The target was a bacterial TfoX N-terminal domain-containing protein.

Target sequence: MTPEERFATIIEALLSHPDVTPPEDGPQSKKRFGSSGLRIQNKIFAMLVKGKLVVKLPRPRVDALITSGEGERFDPGHGRPMKEWVAVEPTSEEGWLDLSREAMEFVASQHSRGSHVSE

Starting minibinder sequence: MSEPQRRELERLERELAAFIRFADRYIARARRRNGPGPSPEEQEAIEQTYIYYAARIWAVEDQ

Backbone model:
Amino acid sequence: MTPEERFATIIEALLSHPDVTPPEDGPQSKKRFGSSGLRIQNKIFAMLVKGKLVVKLPRPRVDALITSGEGERFDPGHGRPMKEWVAVEPTSEEGWLDLSREAMEFVASQHSRGSHVSE
Amino acid sequence: MSEPQRRELERLERELAAFIRFADRYIARARRRNGPGPSPEEQEAIEQTYIYYAARIWAVEDQ
């Protein structure tokens, strides 16, 4: 399964969530630069860039993935550190779908005002 | 690196640098009037802009 096919499967799985929207260009557009990302409540939480999954996760989770060798810091060196973003290799033991769900929930919880979320 | 790639990279880096200067001034102003700095929504918007440019630059550099 190519990275593109894997990401398409993730898109299909997560679009069932009412607040998730597909990448900006959608399937009708040919790919663009790295394609736009999956959004929850209009905030990007997952992208496919150069065959890697780039997701927003809590800093301790990002640090763990980097320490285990499953990901690399998504830090371009052009400004503020991207401490909550990680690029995950296709051969990672962490499932891309599971990571994308974690990212979706993390980003959604940052903007939720309904009830308390776990600390 | 091809000339079109180099021009695109230079443009993206110029735009990112301008954004960084804007964001730094915005943050400083938000703190100066005894304010708490940028709101959580503003911090997220700044981060979303950084991630957008970083991903575009990363993709161009690997072409």

All the structures and outcomes we will look at were computed from models of the binding interface, and none was measured.

## Mutant 1: Q48→M

Under Q48→M, the binder's predicted affinity moved downward. This mutation, in the binder's second helix, traded an amide that can give and accept hydrogen bonds for a flexible, nonpolar side chain. Neither version could be placed reliably on the target, so we had no contacts to explain the drop. The starting design stayed.

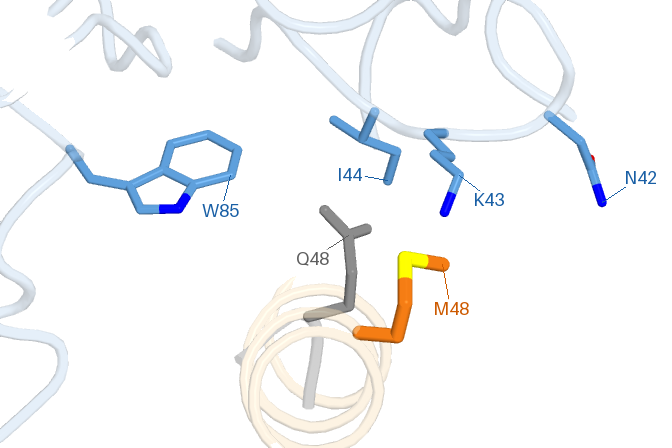
Q48→M is shown with target N42, K43, I44 and W85, the old side chain in gray, the new in orange and target residues in blue. Here and below, any dashes link polar atoms that lie close in one sampled model; the discussion ignores those that don't recur across predictions.

## Mutant 2: I51→L

If I51→L was introduced, binding was predicted to stay about the same. The isoleucine version had no dependable placement, whereas leucine, in the second helix, lay against target I44, M47, F74, M82 and W85. That hydrophobic patch would plausibly suit either isomer. With no advantage to leucine, I51 remained.

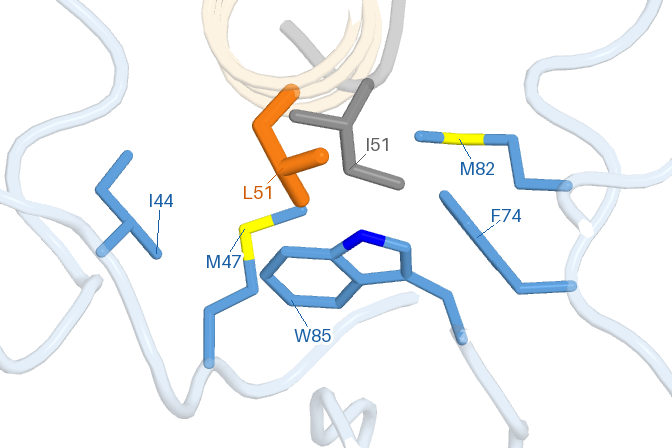
I51→L appears with target I44, M47, F74, M82 and W85.

## Mutant 3: A55→V and A59→D

Here A55→V and A59→D were examined together, and predicted binding was diminished. One alanine of the second helix became branched and the other acidic. Valine and aspartate both favor helices less than alanine does, which may have mattered. The binding geometry was uncertain before and after, and neither mutation could be singled out. Both were dropped.

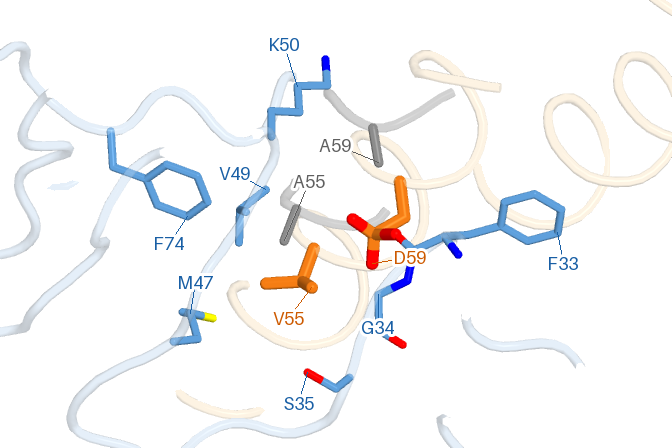
A55→V and A59→D are drawn with target F33, G34, S35, M47, V49, K50 and F74.

## Mutant 4: R56→L

Under R56→L, the computed affinity hardly moved. A long, positively charged side chain on the second helix gave way to a shorter, hydrophobic one. How the binder sat on the target remained unclear, so contacts could not tell us why the swap was tolerated. R56 was kept.

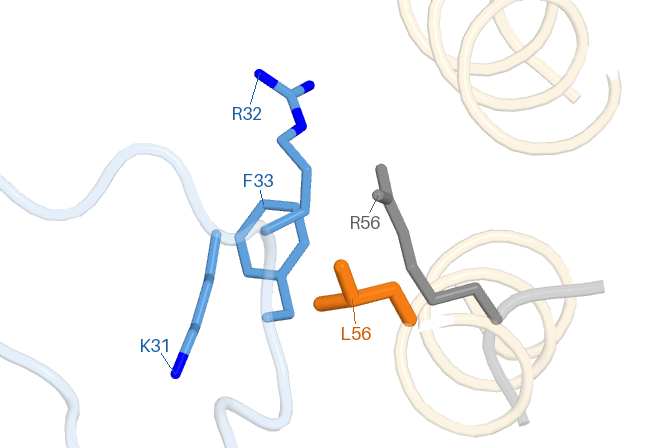
R56→L is seen with target K31, R32 and F33.

## Mutant 5: Q48→L and A59→Y

If Q48→L and A59→Y were introduced, binding was expected to weaken. The second helix lost a polar amide at one position and gained a bulky ring at another. There was no trustworthy arrangement on either side of the comparison, and the two effects could not be separated. The starting design was still the best design so far.

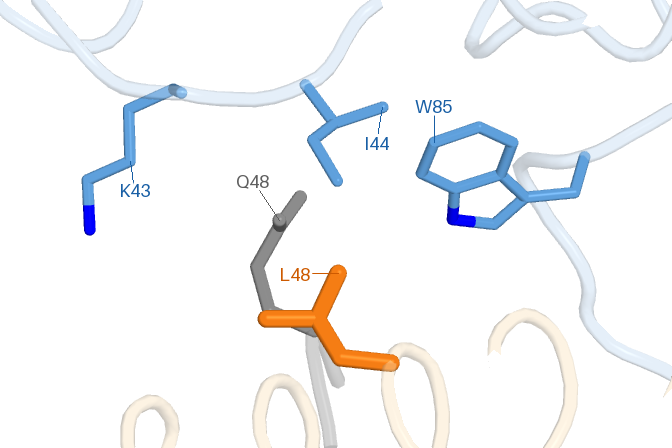
Q48→L is shown with target K43, I44 and W85.

## Mutant 6: Q48→W and A59→E

Next came Q48→W with A59→E, and modelled binding was reduced. This pair put a large indole ring and a negative charge on the second helix. Once again the binder had no well-defined position on the target, which left the cause open. Neither mutation went forward.

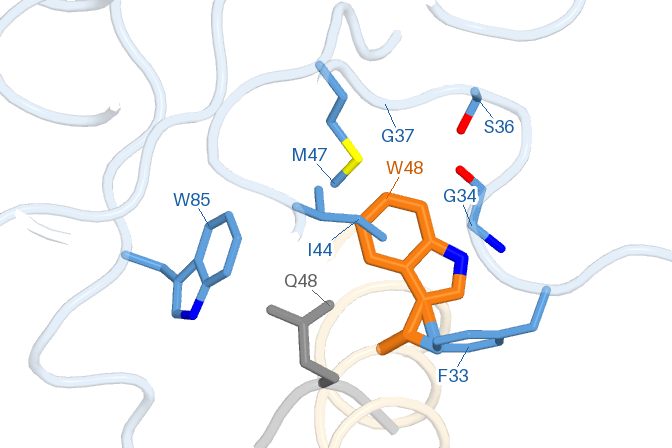
Q48→W appears with target F33, G34, S36, G37, I44, M47 and W85.

## Mutant 7: W58→A

Under W58→A, predicted affinity moved upward. With tryptophan at this second-helix position, the binder's placement had been uncertain. With alanine it was well defined, and the methyl group rested against target V49. We might infer that the indole was too bulky to let the helix settle, while alanine still offered a small hydrophobic contact. This became the best design so far.

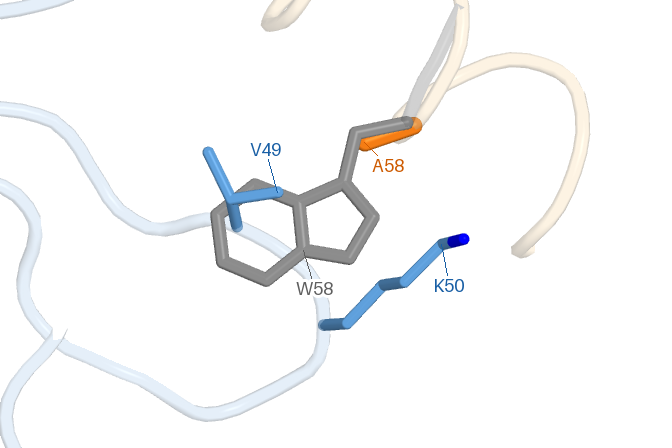
W58→A is shown with target V49 and K50, the old binder overlaid on the new pose.

## Mutant 8: Q48→H

If Q48→H was added to that design, binding was predicted to weaken. Glutamine had lain against target K43 and I44 and hydrogen-bonded to the I44 backbone. Histidine did the same, but the binder shifted: its E8 and V60 lost touch with target F33, and its A58 left target V49. Perhaps the rigid ring could keep that hydrogen bond only at the expense of distant contacts. Q48 stayed.

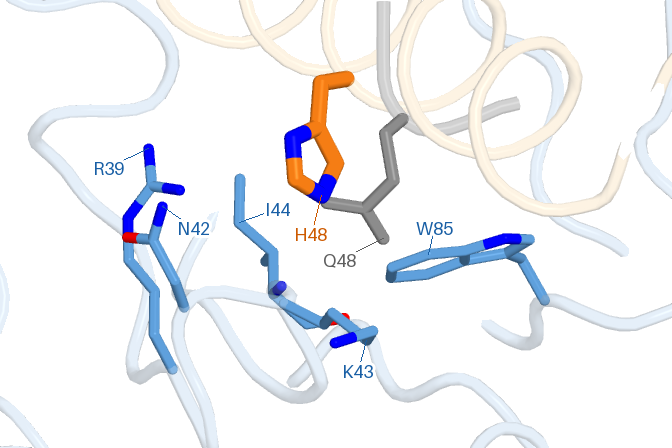
Q48→H is drawn with target R39, N42, K43, I44 and W85.

## Mutant 9: R56→F and A59→E

Here R56→F and A59→E were examined, and computed binding was diminished. Locally, the second helix gained contacts. Arginine had only grazed target F33, while phenylalanine leaned on it. Alanine had touched target G34, while glutamate reached both G34 and S35 and hydrogen-bonded to the G34 backbone.

However, binder Q63 lost its hydrogen bond to the backbone of target R32 and its contact with F33. That loss, or the cost of partly burying a carboxylate, may have outweighed the gains. The pair was set aside.

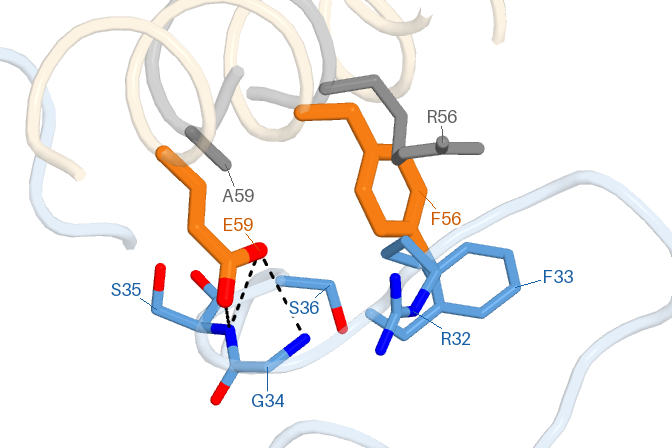
R56→F and A59→E appear with target R32, F33, G34, S35 and S36.

## Mutant 10: Q48→F and R56→A

Under Q48→F and R56→A, predicted affinity fell sharply. The glutamine had engaged target K43 and I44, including the backbone hydrogen bond, while the arginine had merely brushed target F33. With both replaced, the binder could no longer be positioned reliably. The glutamine had more to lose, but this pair alone could not establish the cause. Neither mutation was retained.

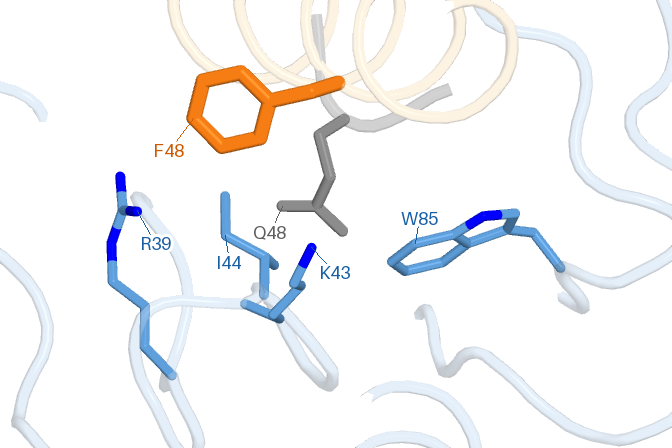
Q48→F is seen with target R39, K43, I44 and W85.

## Mutant 11: A54→D

If A54→D was introduced, binding was expected to weaken greatly. This alanine in the second helix had nestled against target F74 and P76, and with aspartate the complex lost its defined arrangement. An aromatic ring and a proline offer a carboxylate little in return for shedding its water, so the charge was probably a poor match. A54 remained.

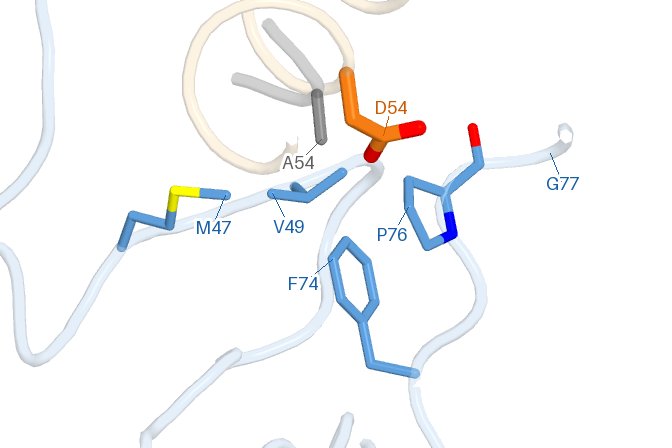
A54→D is shown with target M47, V49, F74, P76 and G77.

## Mutant 12: E8→L

Here E8→L, in the first helix, was examined, and predicted binding was essentially unaffected. Glutamate had rested on target F33, whereas leucine, although more hydrophobic, made no consistent contact. Elsewhere, binder E44 gained a hydrogen bond to target H111, so loss and gain may have balanced. The mutation was not carried forward.

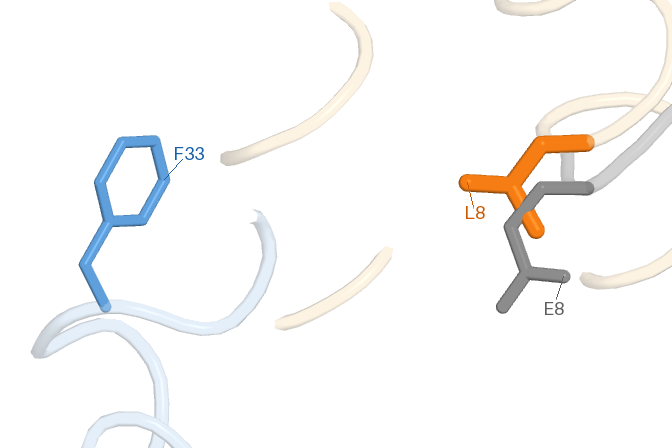
E8→L is drawn with target F33.

## Mutant 13: Q48→F

Under Q48→F alone, modelled affinity dropped steeply. Phenylalanine's side chain cannot make glutamine's hydrogen bond to the backbone of target I44, and the binder again had no reliable placement. So this mutation was enough for a large loss without R56→A. Taken with the other replacements, including histidine, it suggested that the site needed both glutamine's polar tip and its slim, flexible shape. Q48 was kept.

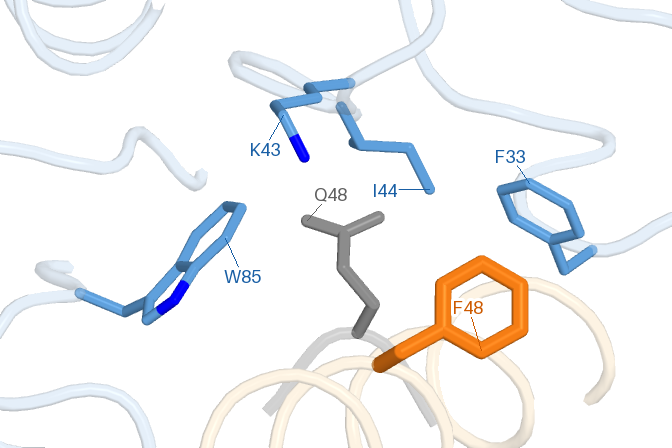
Q48→F appears with target F33, K43, I44 and W85.

## Mutant 14: D62→A and Q63→S

If D62→A and Q63→S were introduced, binding was predicted to improve. At the end of the second helix, D62 had only skimmed target K50. In the tail, Q63 had touched target F33 and hydrogen-bonded to the backbone of R32. Neither new residue held a lasting contact, but binder A59 now met target S35.

Smaller terminal side chains may have let the helix sit better against that loop, though neither mutation could take the credit alone. Both joined W58→A in the best design so far.

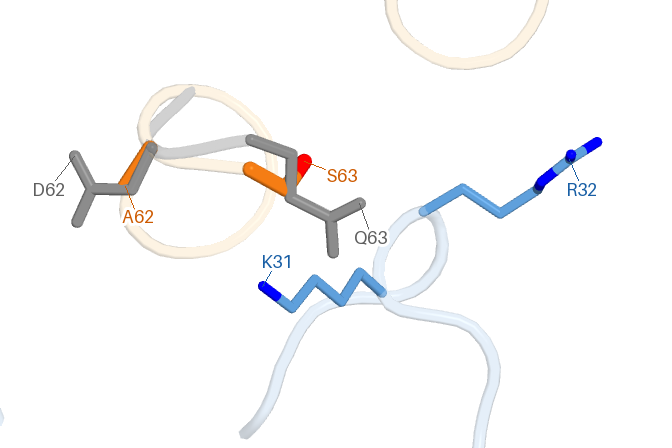
D62→A and Q63→S are shown with target K31 and R32, the old binder overlaid on the new pose.

## Mutant 15: A58→S

Here A58→S was examined, and it lowered predicted binding. Serine lay against target V49 just as alanine had, so the contacts alone did not explain the difference. A hydroxyl may have been less welcome beside a hydrophobic valine, or serine may have supported the helix less well. Alanine stayed.

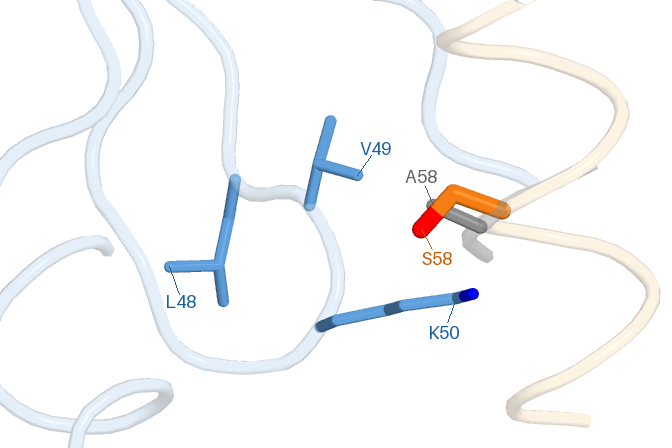
A58→S is seen with target L48, V49 and K50.

## Mutant 16: L16→R

Under L16→R, predicted affinity moved strongly upward. From the first helix, leucine had scarcely reached target P76, while arginine formed a hydrogen bond to its backbone. A proline's backbone offers a carbonyl acceptor, and arginine's length probably brought a donor within range of it. This mutation was kept.

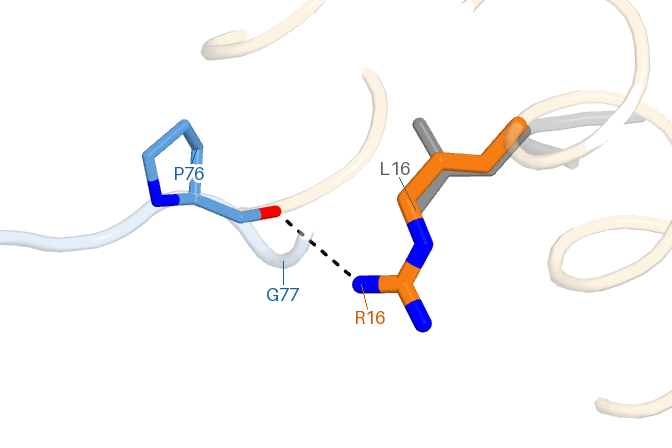
L16→R is drawn with target P76 and G77.

## What the predictions favored

The highest-ranked variant carried L16→R, W58→A, D62→A and Q63→S. It was predicted to bind far better than the starting design, with a confidently modelled interface.

Final sequence: MSEPQRRELERLERERAAFIRFADRYIARARRRNGPGPSPEEQEAIEQTYIYYAARIAAVEAS

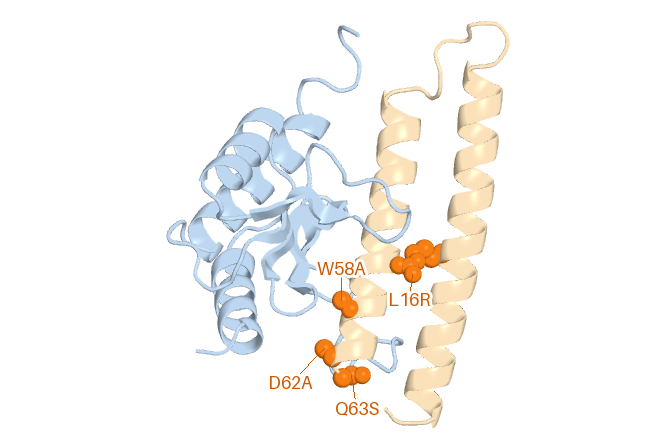
The whole final complex is shown with the target in pale blue, the binder in pale orange and the side chains that differ from the start as orange spheres.

So what did this target want from a binder? The predictions favored a helix with a compact hydrophobic face. Binder I51 lay against target I44, M47, F74 and W85, and leucine did about as well there in the starting design. Alanines filled out the face: A54 met target F74 and P76, A55 met S36 and M47, A58 met V49, and A59 met S35. On the flanks, binder Q5, E8 and V60 touched target F33, while binder I20 and Y50 touched target H78.

Around that face, the models favored polar side chains able to reach the target's backbone, above all glutamine at 48 for target I44 and arginine at 16 for target P76. Binder R56 also bonded to the backbone of target G34, though it sat near the like charge of K31. Binder D24 and E47 formed salt bridges with target R80 and K56, respectively, and binder E44 hydrogen-bonded to target H111, but those positions were never varied.

The predictions argued against replacing Q48, especially with phenylalanine, against aspartate at 54, and against either great bulk or a hydroxyl at 58. Larger residues at 59 always fared worse, though only ever in combination with another mutation. At the binder's tail, the smaller pair of side chains was preferred, even at the price of a hydrogen bond.